# Shaping a minibinder against a STAS/SEC14 domain-containing protein

The starting design is a 63-residue minibinder that lays two helices against a STAS/SEC14 domain-containing protein.

Target sequence: MNNENPRIEWSQISGKECLRFIFGERLTVKEAEVAISEWRKAFQSRIDKSIILIWDCNKMKGYDSDARVKWTEALKEMKSQIDSIWLISESQIIRMGASVMGFFTSLEIKAISSEAEIAV

Starting binder: SKHEQAIEKAKEFIGTAKNLIAFLEGVIKNKEGDSRELAKVEAKFMKELLKDLEEKLEELLAQ

A model of the two together, with the target as the first chain:
Amino acid sequence: MNNENPRIEWSQISGKECLRFIFGERLTVKEAEVAISEWRKAFQSRIDKSIILIWDCNKMKGYDSDARVKWTEALKEMKSQIDSIWLISESQIIRMGASVMGFFTSLEIKAISSEAEIAV
Amino acid sequence: SKHEQAIEKAKEFIGTAKNLIAFLEGVIKNKEGDSRELAKVEAKFMKELLKDLEEKLEELLAQ
Repeated sequence: MNNENPRIEWSQISGKECLRFIFGERLTVKEAEVAISEWRKAFQSRIDKSIILIWDCNKMKGYDSDARVKWTEALKEMKSQIDSIWLISESQIIRMGASVMGFFTSLEIKAISSEAEIAV
Repeated sequence: SKHEQAIEKAKEFIGTAKNLIAFLEGVIKNKEGDSRELAKVEAKFMKELLKDLEEKLEELLAQ
């Protein structure tokens, strides 16, 4: 059995700390709850830092409605420590959903189709 | 004024939400598979958000 998704790991881009979420094919509400708990702990370990989020949705084909809601709530909860967000997906619908989320949370979410588009 | 600016921003958010819902309804009507199911989830979310935004606008206009 594969590891539960998303995998969450620290990385760096140009010396800045990034928290990378590698999503599977479907984000269930249970997976979202577990991931949000891990996300919260990761941010607590860096309380004075502004962190870049990378949401790797290359494999993502769907998500539960409740997972979408919980993710938006978590985003609002942790907003003060977020530098910026990059979401990677070839799906126009997933990218649009991320842009909507950014619009209504007043966060800069850069929804792109390829990781090569990440800049600075 | 701040009050007038809040009203105008709420109207802008409502208009944006309505446009996105219309786009998603088109996807639901014309697409199949994962794209259609994703659009249903997003449309449900946007419709609930639109309801909240319209209630907020009503509150602002009543002040």

Binder helix 1 covers a hydrophobic stretch of the target, including I93, M96, F103 and F104. Helix 2 runs from the target's K61–Y63 loop past R68 to F104. Nothing here is measured in a lab: every structure and effect is a computed prediction.

Each trial mutates the best design so far and is compared with it.

## Trial 1: D34L and L38F

Problem: What happens when helix 2 takes on more hydrophobic bulk through D34L and L38F?

Solution: The pair is predicted to impair binding severely, leaving no reliable pose. Originally, D34 touches target K61, and L38 nestles between that loop and target I93 and I94. A ring may fit poorly there, and losing an acid beside lysine may also cost something.

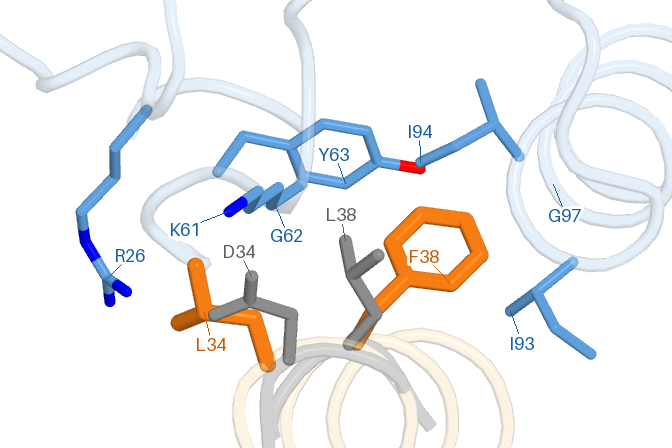
L38F and D34L near target K61, Y63 and I93, with old side chains gray, new ones orange and target residues blue. In every panel, a dashed line is a polar contact in that particular model; the description keeps to bonds found in a majority of the models.

## Trial 2: F13Y and F45Y

Problem: Do F13Y and F45Y, adding a hydroxyl on each helix, matter?

Solution: Predicted binding is essentially unchanged. Y13 still meets target F103 and F104, while Y45 keeps target R68 and V69 but loses T72. The retained rings probably do most of the work.

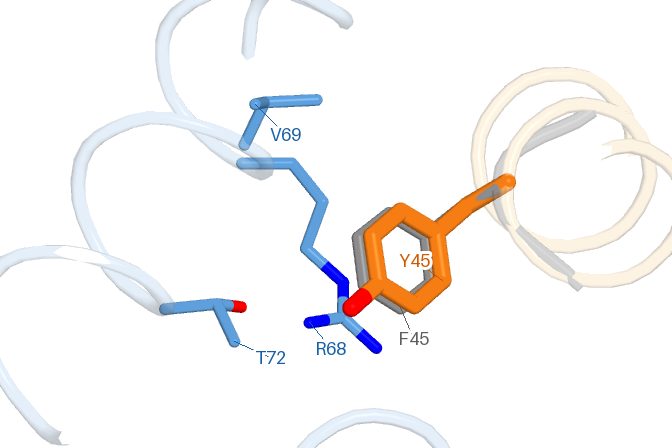
F45Y beside target R68, V69 and T72.

## Trial 3: A17G and L53D

Problem: How does the binder take A17G in helix 1 with L53D in helix 2?

Solution: These are expected to hurt. L53 lies against target F104, whereas D53 finds no lasting partner; position 17 only grazes the target either way. Lost hydrophobic cover and glycine's tendency to loosen helices are both plausible causes.

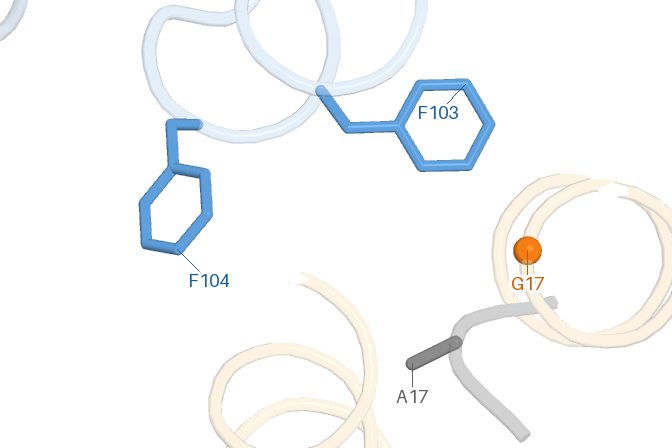
A17G near target F103 and F104.

## Trial 4: K44R and L49S

Problem: What follows from K44R and L49S in helix 2?

Solution: The complex is predicted to be destabilized. R44 hydrogen-bonds to target S65, which K44 only brushes. S49 still reaches target F104, but binder F13 no longer does. The new bond apparently cannot offset thinner nonpolar packing.

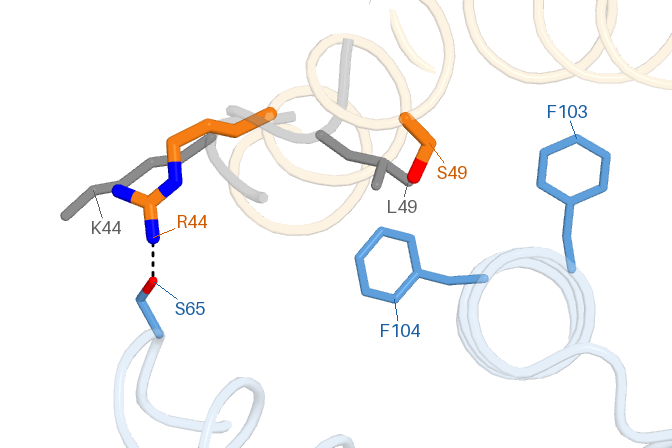
L49S and K44R with target S65, F103 and F104.

## Trial 5: V41Y and L49N

Problem: Can helix 2 accommodate V41Y and L49N?

Solution: They are expected to hurt badly, and no dependable pose emerges. V41 ordinarily sits against target Y63 and S65, and L49 against F104. Tyrosine may crowd the first site, while polar asparagine may suit the second poorly.

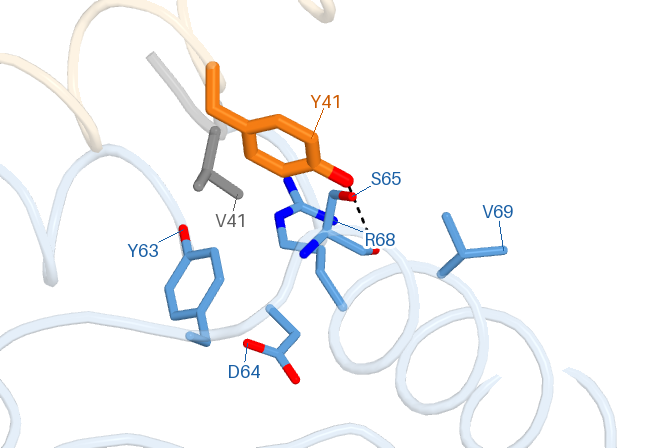
V41Y near target Y63, S65 and R68.

## Trial 6: E42Y and M46F

Problem: What do E42Y and M46F, two new rings in helix 2, accomplish?

Solution: They are predicted to impair binding, and the binder adopts another pose. E42's hydrogen bond to target Y63 and salt bridge to R68 give way to tyrosine packing on I93 and I94. Position 46 moves from target V100 and F104 to I93 and M96. The glutamate's polar bonds may help fix the orientation.

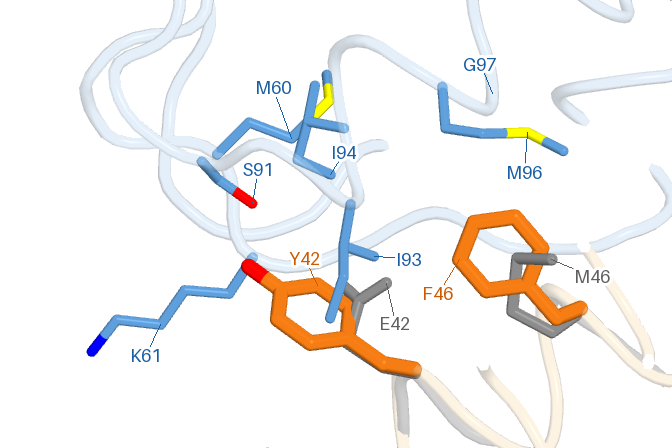
E42Y and M46F near target I93, I94 and M96, with the old binder laid onto the new pose.

## Trial 7: S35I and F45Y

Problem: How does helix 2 fare with S35I and F45Y?

Solution: This combination is expected to hurt. I35 packs against target I93, which serine hardly reaches, and Y45 trades target T72 for F104. Binder M46 and L53 both lose F104, suggesting that a local gain unsettles the helix farther along.

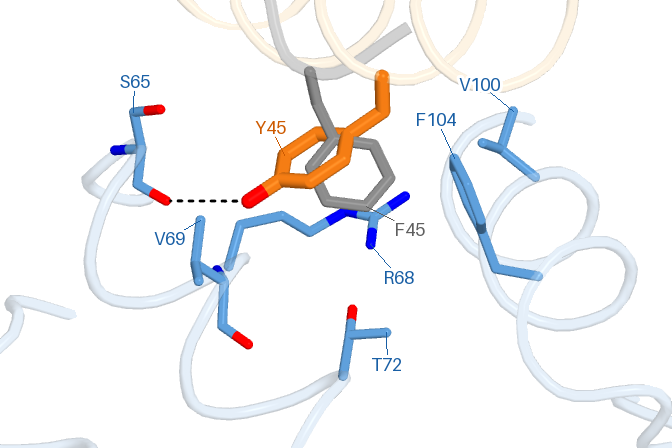
F45Y among target R68, V69, T72 and F104.

## Trial 8: F23W and S35D

Problem: What comes of F23W in helix 1 with S35D in helix 2?

Solution: The pair is predicted to improve binding and is carried forward. W23 keeps phenylalanine's contact with target I93 and adds M96, while D35 meets I93 more fully than serine. Broader coverage may explain the gain, though neither mutation is tested alone.

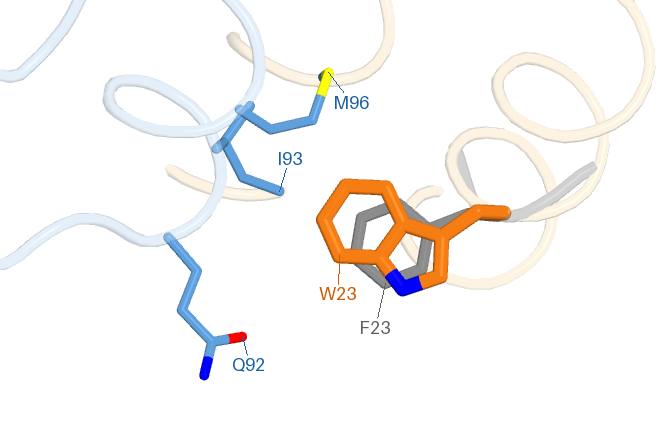
F23W beside target Q92, I93 and M96.

## Trial 9: W23T and F45E

Problem: What if W23T and F45E remove a ring from each helix?

Solution: Predicted binding is impaired. T23 keeps target M96 but loses I93. E45 touches target R68 without a salt bridge and exchanges V69 and T72 for F104. Smaller, polar side chains probably cover these nonpolar patches less well.

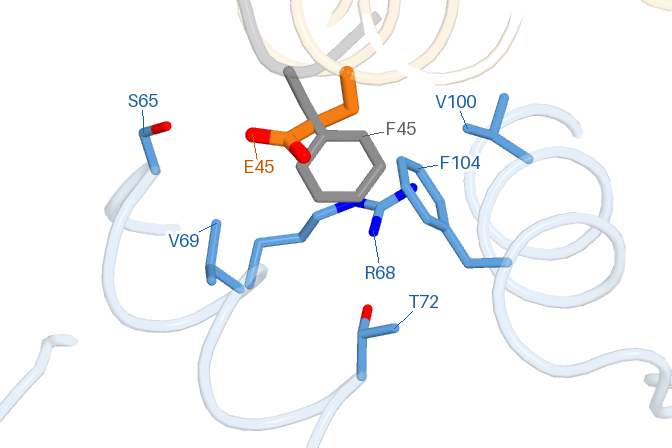
F45E with target R68, V69, T72 and F104.

## Trial 10: V41A and E42P

Problem: How do the neighboring mutations V41A and E42P affect helix 2?

Solution: They are predicted to destabilize the complex greatly. A41 scarcely reaches the target, and P42 cannot make glutamate's bonds to target Y63 and R68. Proline may also distort the helix, despite a new backbone hydrogen bond from binder L38 to target Y63.

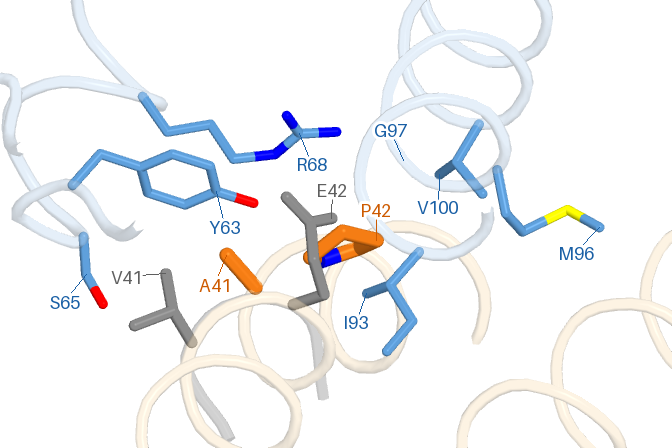
E42P and V41A near target Y63, S65 and R68.

## Trial 11: L49F and L53F

Problem: What is the effect of enlarging two helix 2 leucines with L49F and L53F?

Solution: The change is expected to hurt. Both rings meet target F104, but binder L24 loses target M96, and E42 loses packing against R68 and M96. Extra bulk here may nudge the rest of the interface out of place.

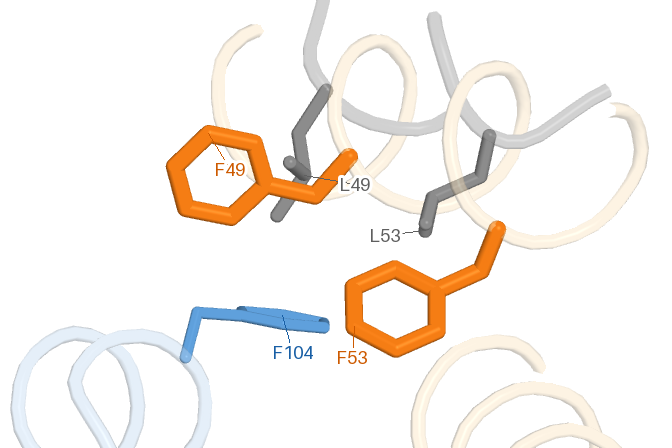
L49F and L53F beside target F104.

## Trial 12: F45Y and M46W

Problem: What do F45Y and M46W do in the middle of helix 2?

Solution: They are predicted to improve binding greatly, and both are kept. Y45 preserves the contacts with target R68, V69 and T72. W46 adds target M101 to methionine's V100 and F104, while binder E12 and T16 gain target F103 and F104, respectively. Tryptophan plausibly fills this hydrophobic patch better, although it is not tested separately.

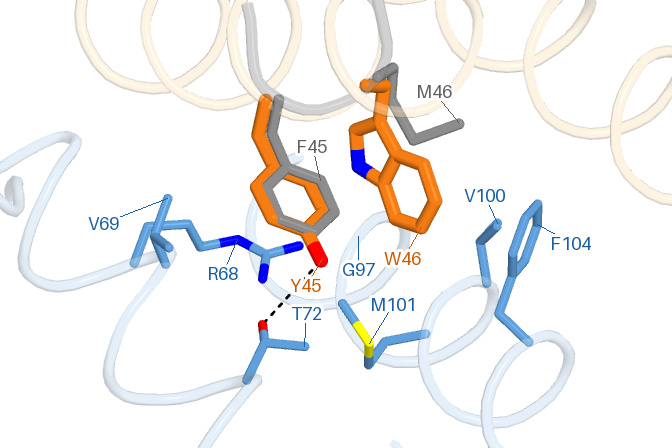
F45Y and M46W with target R68, V69, T72, V100, M101 and F104.

## Trial 13: K9H and W23F

Problem: How does helix 1 respond to K9H and W23F?

Solution: A large loss of stability is predicted for the complex. Yet neither K9 nor H9 holds a steady target contact, and F23 meets target Q92, I93 and M96, as W23 now does. The contacts do not explain this result.

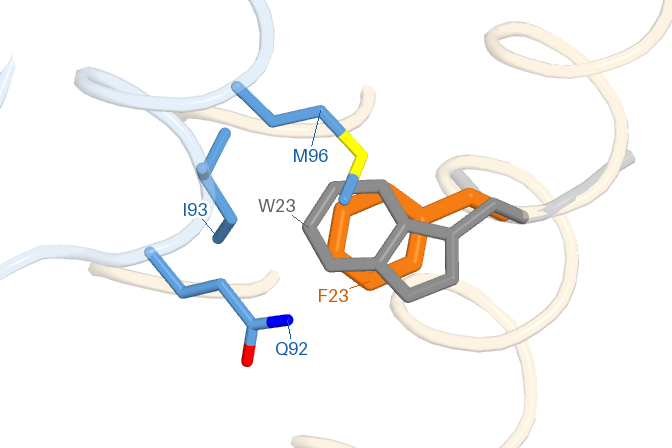
W23F beside target Q92, I93 and M96.

## Trial 14: L20F and W23F

Problem: What if W23F comes with L20F, a helical turn away?

Solution: Predicted binding holds about level, so neither is adopted. F20 adds target M96 and G97 to leucine's V100 contact, while F23 loses target I93. Gain and loss may cancel.

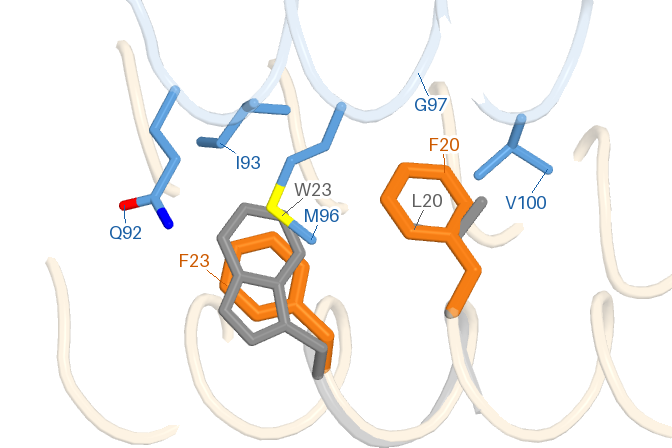
W23F and L20F along target Q92, I93, M96, G97 and V100.

## Trial 15: W23F and Y45F

Problem: What happens when W23F and Y45F restore two original residues?

Solution: The pair is expected neither to help nor to hurt, and is not kept. Both rings retain their partners, and F45 adds target M101. This points to W46 as the likely source of trial 12's gain, and casts suspicion on K9H in trial 13.

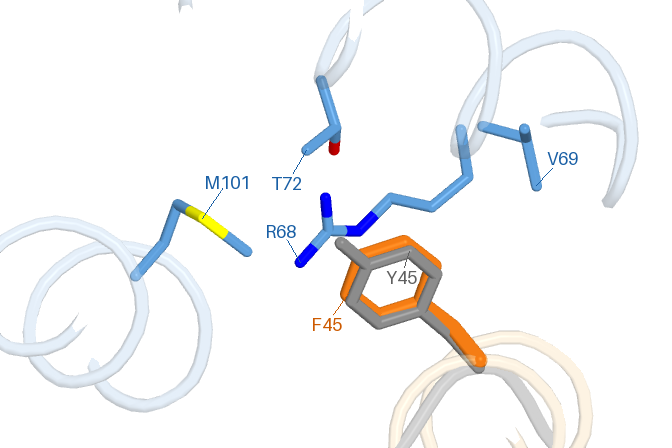
Y45F with target R68, V69, T72 and M101.

## Trial 16: F13V and L49D

Problem: How do F13V in helix 1 and L49D in helix 2 fare?

Solution: They are predicted to impair binding sharply. V13 still touches target F103 and F104, but with a smaller side chain. D49 abandons F104 for a salt bridge with target R68, which apparently cannot repay the lost hydrophobic cover.

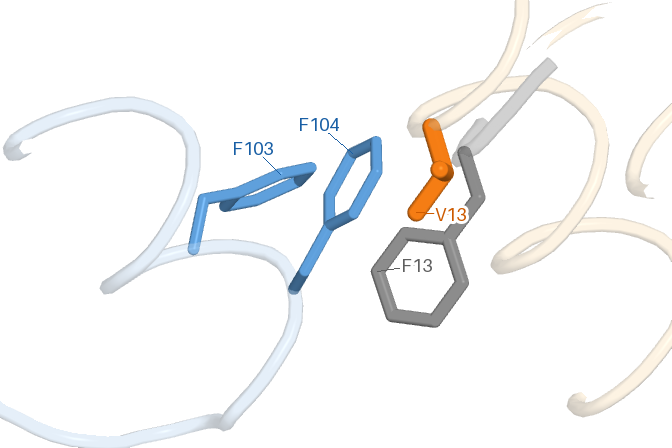
F13V beside target F103 and F104.

## Trial 17: L38Y and L49M

Problem: What results from L38Y and L49M in helix 2?

Solution: These are expected to hurt greatly, and the pose shifts. Y38 keeps target K61 but loses G62, Y63, I93 and I94, while M49 spreads from target F104 to R68 and V100. As in trial 1, a ring at 38 may be too bulky.

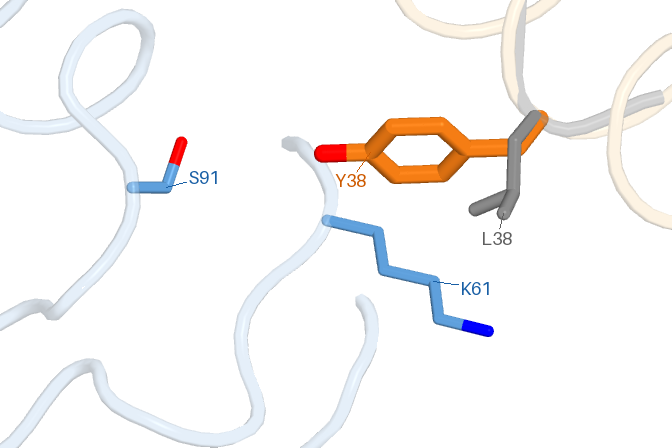
L38Y near target K61 and S91, with the old binder laid onto the new pose.

## What this target wants

The best design overall comes from trial 12 and carries F23W, S35D, F45Y and M46W. It is predicted to bind far better than the start, with a confidently modelled interface.

Final binder: SKHEQAIEKAKEFIGTAKNLIAWLEGVIKNKEGDDRELAKVEAKYWKELLKDLEEKLEELLAQ

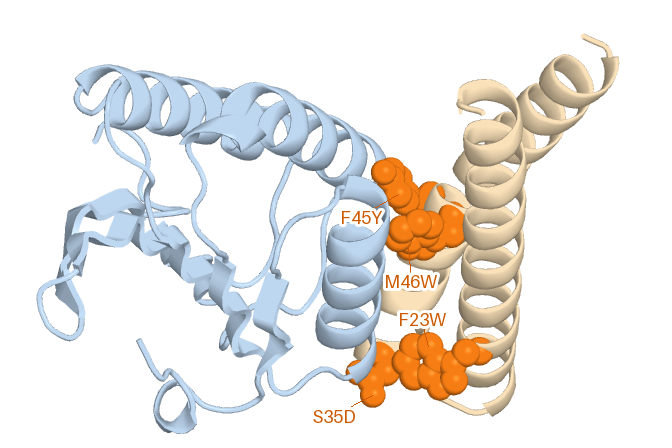
The whole final complex, target pale blue and binder pale orange, with side chains that differ from the start as orange spheres.

The predictions favor broad hydrophobic coverage around a polar anchor. Binder W46 covers target V100, M101 and F104, with an aromatic residue at 13 and leucines at 49 and 53 also surrounding F104. Binder 23 suits phenylalanine or tryptophan over target I93 and M96, and 45 suits phenylalanine or tyrosine over target R68 and V69. Beside the target's loop, the favored binder residues are compact L38 and V41, flanked by D34 and D35, with E42 bonding to target Y63 and R68.

Because mutations come in pairs, individual blame remains uncertain. Still, the predictions argue against rings at binder 38 or 41, replacing E42, polar residues or added bulk at 49 and 53, and glycine or proline within the helices. They also favor leaving K9 alone, although it makes no steady contact with the target.